Interviewer: The target is prefoldin subunit alpha from Thermoprotei: MSKNAKLEARLREDLERHIVELQNLQAQYEALKASFDALLSMLSEVKVVKEELKTLSQLNKGEKILIPLGNRVFIKAEIVDPTKTLFNLGGGVYAILKPKEAGEKLTEYEKDLSENLNRVQKELTETARKIAIIQNAIRRLQEKIEKKQKK

The starting design is a 94-residue minibinder: MSKEERFSRALSRMREHFKQFPEEERKELDEILDQLEEAVKKGDDDLIVYLGFRFMAALPEAQNSSNSSPHLKSLAFYLYRAFAFYLSQFIFNR

Predicted complex (target, then binder):
Amino acid sequence: MSKNAKLEARLREDLERHIVELQNLQAQYEALKASFDALLSMLSEVKVVKEELKTLSQLNKGEKILIPLGNRVFIKAEIVDPTKTLFNLGGGVYAILKPKEAGEKLTEYEKDLSENLNRVQKELTETARKIAIIQNAIRRLQEKIEKKQKK
Amino acid sequence: MSKEERFSRALSRMREHFKQFPEEERKELDEILDQLEEAVKKGDDDLIVYLGFRFMAALPEAQNSSNSSPHLKSLAFYLYRAFAFYLSQFIFNR
Repeated sequence: MSKNAKLEARLREDLERHIVELQNLQAQYEALKASFDALLSMLSEVKVVKEELKTLSQLNKGEKILIPLGNRVFIKAEIVDPTKTLFNLGGGVYAILKPKEAGEKLTEYEKDLSENLNRVQKELTETARKIAIIQNAIRRLQEKIEKKQKK
Repeated sequence: MSKEERFSRALSRMREHFKQFPEEERKELDEILDQLEEAVKKGDDDLIVYLGFRFMAALPEAQNSSNSSPHLKSLAFYLYRAFAFYLSQFIFNR
């Protein structure tokens, strides 16, 4: 095997290893992005519901409300007891909480979500940086292989 | 706190949430909210209800036309449901 053939074989092996590593990093990035989007969705829910709980605490028994069943069908409902909510604590456990208590628990949950979101954002940034580095290395290896073939 | 004050605060919070939406979708929603704020200042409950239903109709279209991430679709859903809750004051409890 000629010296040029050995060198080209080594470059192609290095390229293959970098491509596999890029694929692994891209899969990691997509998993982190899915986690980031899920955390953002949870955070959006918490913020909107906390605002609704503040309004609920100002209402009286018997207050009429509009409940959408979708984009076309709405029903009129009556608040039986505006002083109680059924709160999902997680793990299949539910508790009856006053609107203010539910809001306080949502504030704690919001803090946890925000901390997790920040951590995932940092991991996304680091993974993106690694992808950029490996992409540049792949480009350089491809250029070296192309120059050898032309000569 | 009066229903008008509660609704005005809700409109202000809606604007903050809509900053996350693409500009074209935000523009129509903001225009309706501007008109709603004016109707609230005038105490025109019939106009508030009319504009409120216009706003609720615009939210699903912004949701569907957006090529946005899942979280923006989720946000639009929760805002739609919350807005119906806030609008109830002017529909039923005049």

How does it sit?

Designer: All structures and outcomes here are computed predictions, unchecked by experiment. The binder's fourth helix lies along the target helix bearing S44, V48, E52 and T55 and reaches the strand residues I65, L66 and F74. Its first helix meets target E51, and its third touches target L66 and F74.

Interviewer: Binder Y78 hydrogen-bonds to target E45 and packs against E45 and V48, while binder A82 rests on target E52. With Y78S+A82H, would binding get stronger?

Designer: No, it is predicted to weaken greatly. No reliable pose emerges. Losing the ring or crowding E52 with histidine could each be responsible.

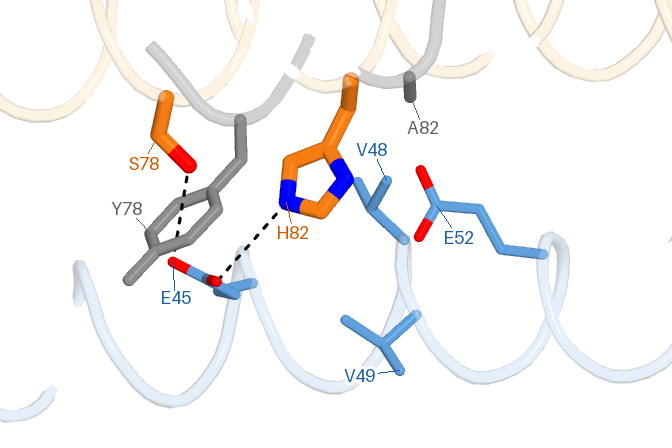
Binder Y78S+A82H near target E45, V48, V49 and E52, with old side chains gray, new ones orange and target residues blue. Dashes in these pictures mark polar contacts in a single prediction; the text counts only contacts that most of the models share.

Interviewer: Is Y78S alone, changing that same contact with target E45 and V48, a downgrade?

Designer: No, a predicted upgrade, and it becomes the running best. Serine keeps the E45 hydrogen bond, and binder H17 gains packing on target K47 and V48. The smaller side chain may let the helices settle differently. This also points to A82H as the earlier problem.

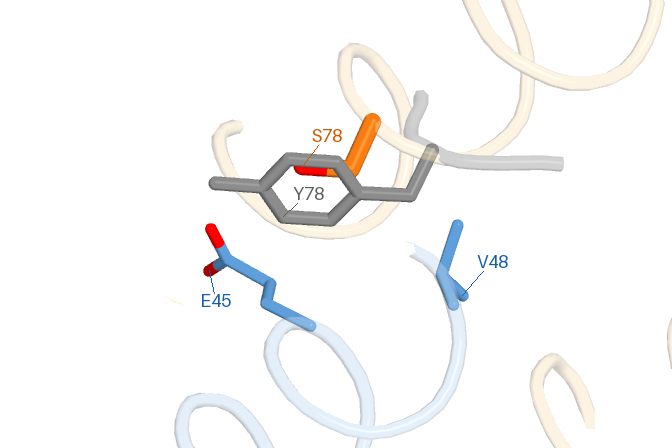
Binder Y78S beside target E45 and V48.

Interviewer: Binder S74 now hydrogen-bonds to target E45, and binder L75 lies against S44 and E45. Is S74E+L75G likely to make it stickier?

Designer: No, likely far less sticky, and the predicted pose is uncertain. Glutamate could repel E45, while glycine removes packing and tends to loosen a helix.

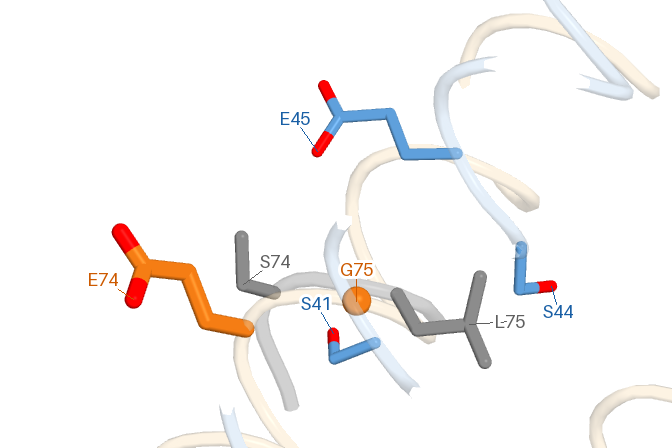
Binder S74E+L75G near target S41, S44 and E45.

Interviewer: Binder Q20 hydrogen-bonds with target L40, S41 and S44, and binder Y80 covers target P68 and F74. Would Q20E+Y80G strengthen binding?

Designer: No, predicted binding falls sharply, with no dependable pose. Glutamate cannot donate hydrogen bonds as glutamine does, and glycine leaves no ring for P68 and F74. Either loss might suffice.

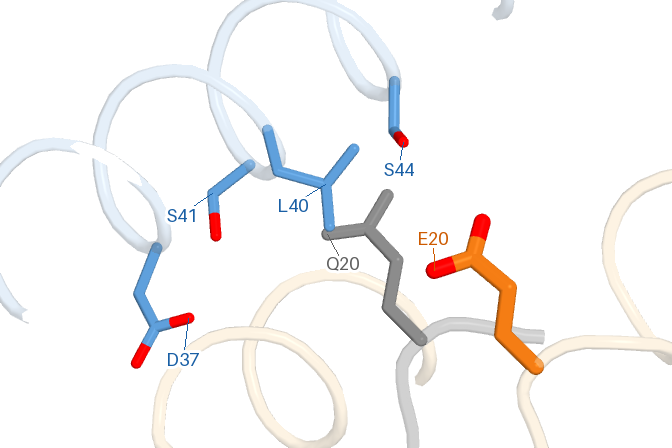
Binder Q20E near target D37, L40, S41 and S44.

Interviewer: Binder F53 contacts target L66 and F74, and binder F85 sits among target E52, T55, L59 and I65. Should F53M+F85M count as a downgrade?

Designer: Yes, a large predicted downgrade, leaving the binder's placement unclear. Methionine is hydrophobic too, so one or both sites may need a ring's broad, rigid shape.

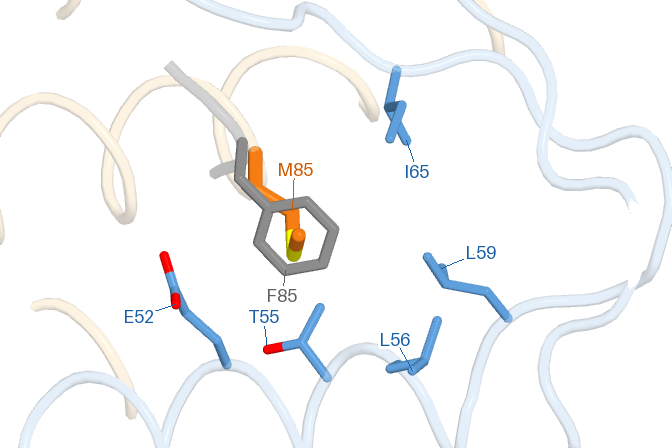
Binder F85M among target E52, T55, L56, L59 and I65.

Interviewer: Binder V49 has no lasting target contact, and binder Q89 hydrogen-bonds to target E63. Would V49A+Q89L be stickier?

Designer: Yes, it is predicted to be stickier, and both replacements join the running best. L89 packs against target L59 and I65, while A49 stays off the interface. Covering that hydrophobic patch plausibly outweighs the lost hydrogen bond, though neither replacement is tested alone.

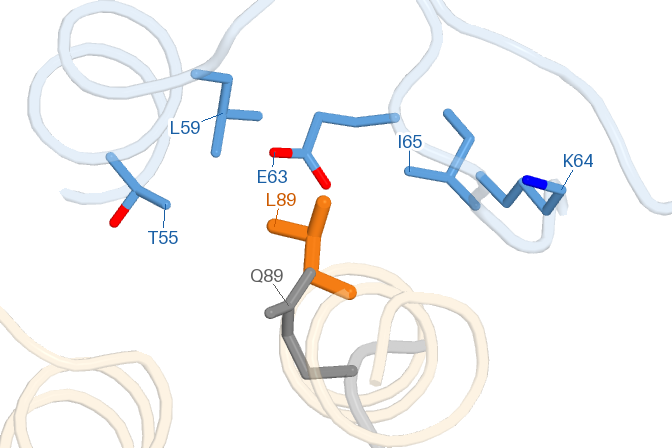
Binder Q89L near target T55, L59, E63, K64 and I65.

Interviewer: Binder F77 grazes target N71, and binder L79 grazes target V48. Would F77M+L79F tighten binding?

Designer: No, it is expected to weaken considerably. F79 does pack on V48, but M77 has no stable contact, binder S78 loses V48 and binder F85 loses target L59. The added bulk may displace neighbouring contacts, although the methionine could contribute.

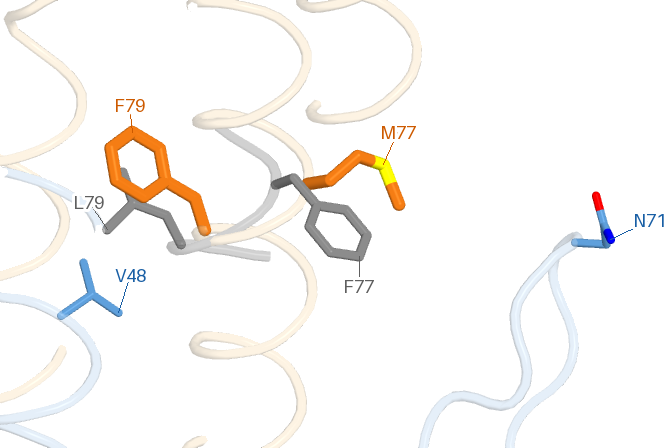
Binder F77M+L79F near target V48 and N71.

Interviewer: Binder R13 forms a salt bridge with target E51, and binder F92 lies on target L66 and K76. Is R13Q+F92H a downgrade from the running best?

Designer: Yes, a predicted downgrade. Both new residues touch the same partners, but the salt bridge is gone, and binder R9 ends up near the like-charged target K54. Lost charge pairing or a more polar ring against L66 could explain it.

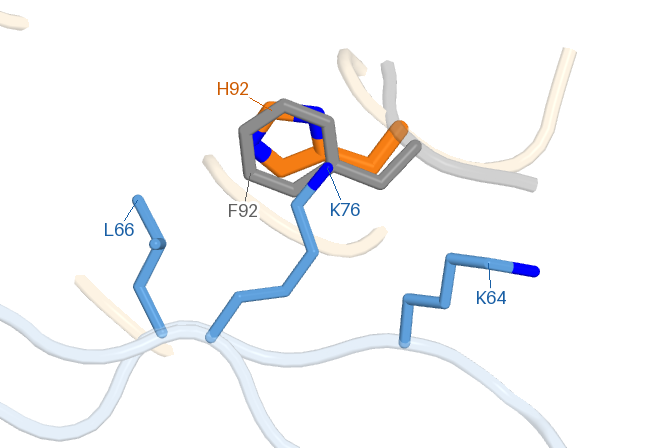
Binder F92H beside target K64, L66 and K76.

Interviewer: Binder P60 only brushes target N71, and binder P70 brushes target D37 and S41. Is P60M+P70Q likely to be stickier?

Designer: Yes, likely stickier by the prediction, so both are carried forward. M60 packs against N71, while Q70 just skims S41. Methionine's reach may help, as may removing prolines from helices, but the credit cannot be divided.

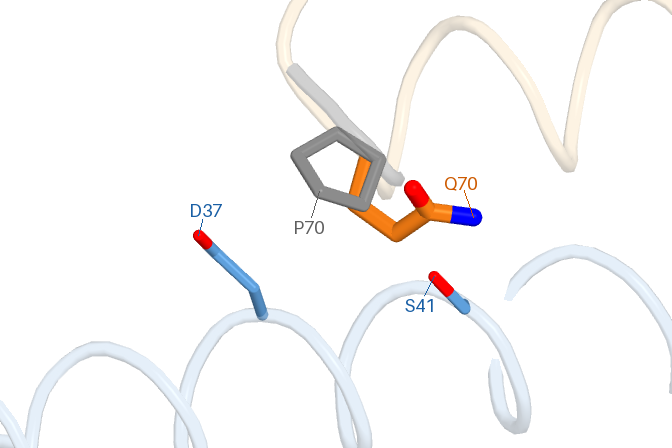
Binder P70Q near target D37 and S41.

Interviewer: Binder E25 has no regular target partner. Binder Y80 packs on target P68, N71 and F74 and hydrogen-bonds to the N71 backbone. Would E25D+Y80F bind more strongly?

Designer: No, predicted binding stays about the same, so neither is kept. D25 remains out of contact, and F80 retains the packing without the hydrogen bond.

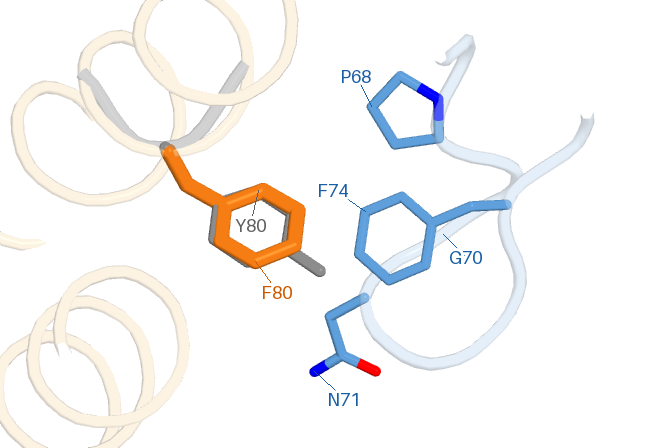
Binder Y80F against target P68, G70, N71 and F74.

Interviewer: Is Y80F alone, at that same site on target P68, N71 and F74, a downgrade?

Designer: No, essentially a lateral move in the prediction, and tyrosine stays. Phenylalanine again covers those residues, which suggests the ring matters more than the hydroxyl.

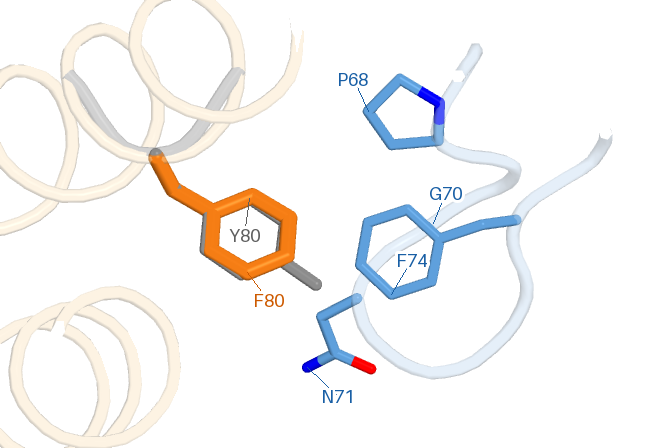
Binder Y80F by itself, with target P68, G70, N71 and F74.

Interviewer: Neither binder R15 nor L47 holds a target contact. Would R15K+L47R make it stickier?

Designer: No, predicted binding is much the same, and the pair is dropped. Neither new residue engages the target, so the extra positive charge apparently finds no partner.

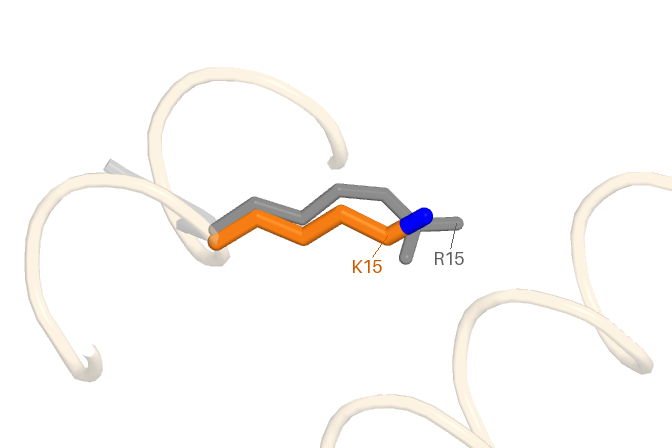
Binder R15K, with no target residue close enough to draw.

Interviewer: Binder F18 also lacks a consistent target contact. With F18M, would binding get stronger?

Designer: No, it is predicted to hold about level, so F18 remains. M18 stays off the interface. Binder R6 picks up target T55 and Q58, without evident benefit.

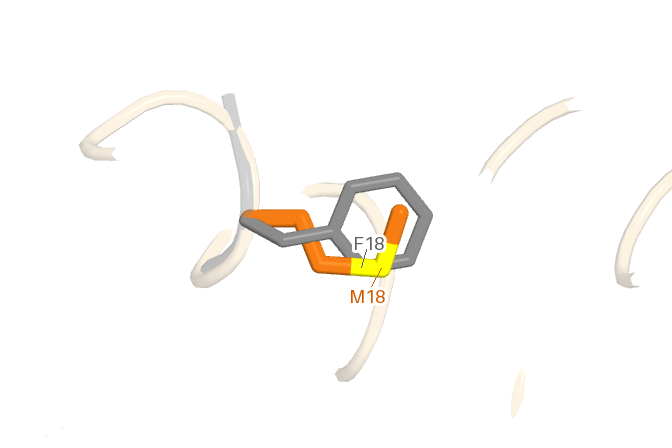
Binder F18M, with no target residue near enough to show.

Interviewer: Binder R13 pairs with target E51. Binder S88 nestles against target I65 and L66, hydrogen-bonding to the L66 backbone. Is R13Y+S88H a downgrade?

Designer: Yes, a severe predicted downgrade, with no trustworthy pose. Tyrosine gives up the salt bridge, and histidine may be too large beside the strand. Both steps that replace R13 fare worse, but each includes another replacement.

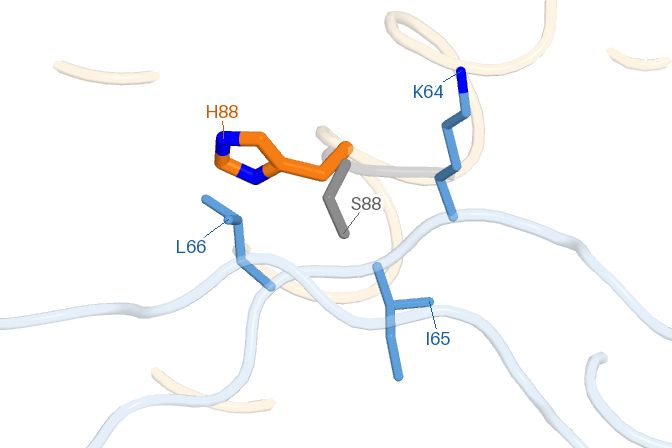
Binder S88H beside target K64, I65 and L66.

Interviewer: Binder R6 lightly touches target T55, Q58 and L59. Binder N93 packs and hydrogen-bonds with target E63 and the K64 backbone. Is R6V+N93A likely to be stickier?

Designer: No, it is predicted to be less sticky. V6 remains marginal, A93 loses its hold, and binder L89 slips off target I65. A new salt bridge from binder K3 to target E63 does not appear to compensate. Losing the asparagine's hydrogen bonds is the likelier cause, though it is not isolated.

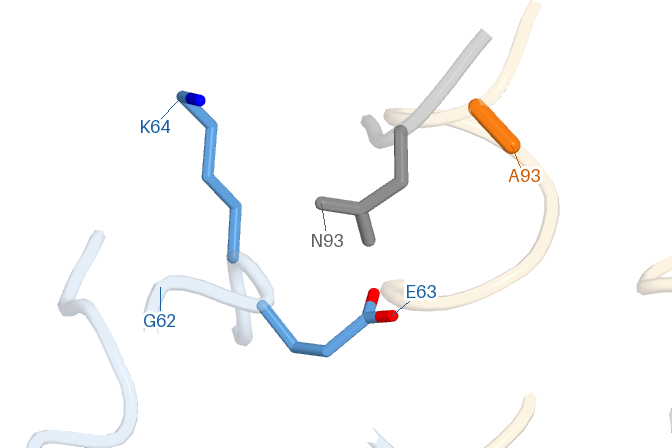
Binder N93A near target G62, E63 and K64.

Interviewer: Binder L75 sits at the fringe of target S44 and V48. Binder Y86 packs on target E52 and T55 and hydrogen-bonds to the E52 backbone. Would L75F+Y86F strengthen binding?

Designer: No, it is predicted to weaken greatly. F75 packs on S44 and V48, and F86 on E51, E52 and T55, but the backbone hydrogen bond disappears. Binder S78 also loses V48 and binder F85 loses target L59, as with F77M+L79F. Crowding near V48 may be the common cause, though the missing hydroxyl could matter too.

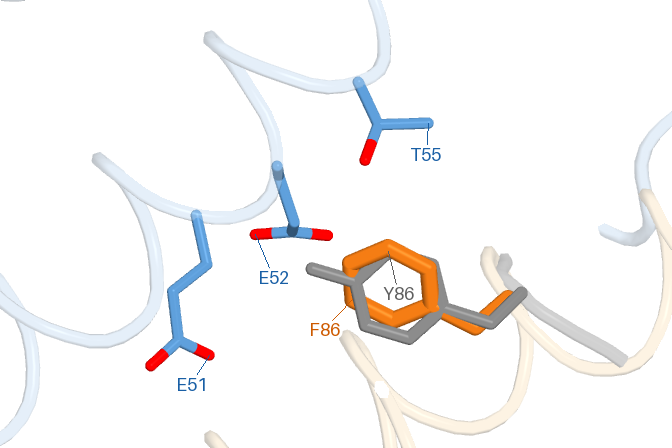
Binder Y86F against target E51, E52 and T55.

Interviewer: Which design comes out best overall?

Designer: The one carrying V49A+P60M+P70Q+Y78S+Q89L. It is predicted to bind far better than the start, with a confidently modelled interface.

Its sequence is: MSKEERFSRALSRMREHFKQFPEEERKELDEILDQLEEAVKKGDDDLIAYLGFRFMAALMEAQNSSNSSQHLKSLAFSLYRAFAFYLSLFIFNR

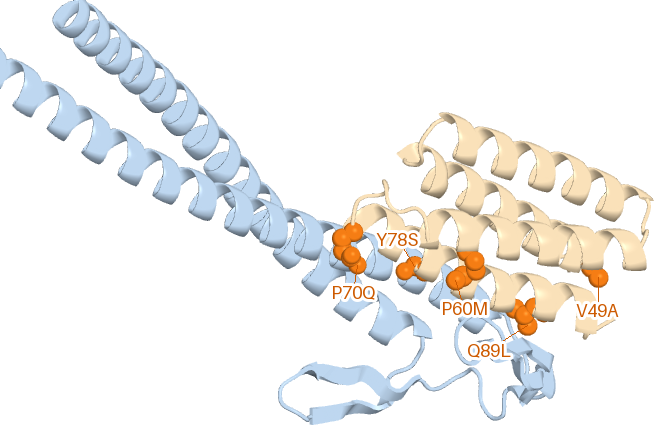
The whole final complex, with the target pale blue, the binder pale orange and side chains that differ from the start as orange spheres.

Interviewer: So what does this target want from a binder?

Designer: The predictions favor hydrophobic coverage of its strands and the adjoining patch: binder F85 and L89 on target L59 and I65, F53 and F92 on target L66, and an aromatic ring at binder 80 over target P68 and F74, with M60 reaching target N71. They favor small residues at binder 78, 82 and 88. The best design also keeps polar partners for the target's glutamates: binder R13 and H17 for E51, R81 and Y86 for E52, and N93 for E63.

They disfavor extra bulk near target V48, E52 or the L66 backbone, an acid facing target E45, glycine in the main contact helix, and swapping the phenylalanines on target L66 and I65 for flexible or polar residues. Most of those cautions come from paired replacements, so the individual causes remain inferences.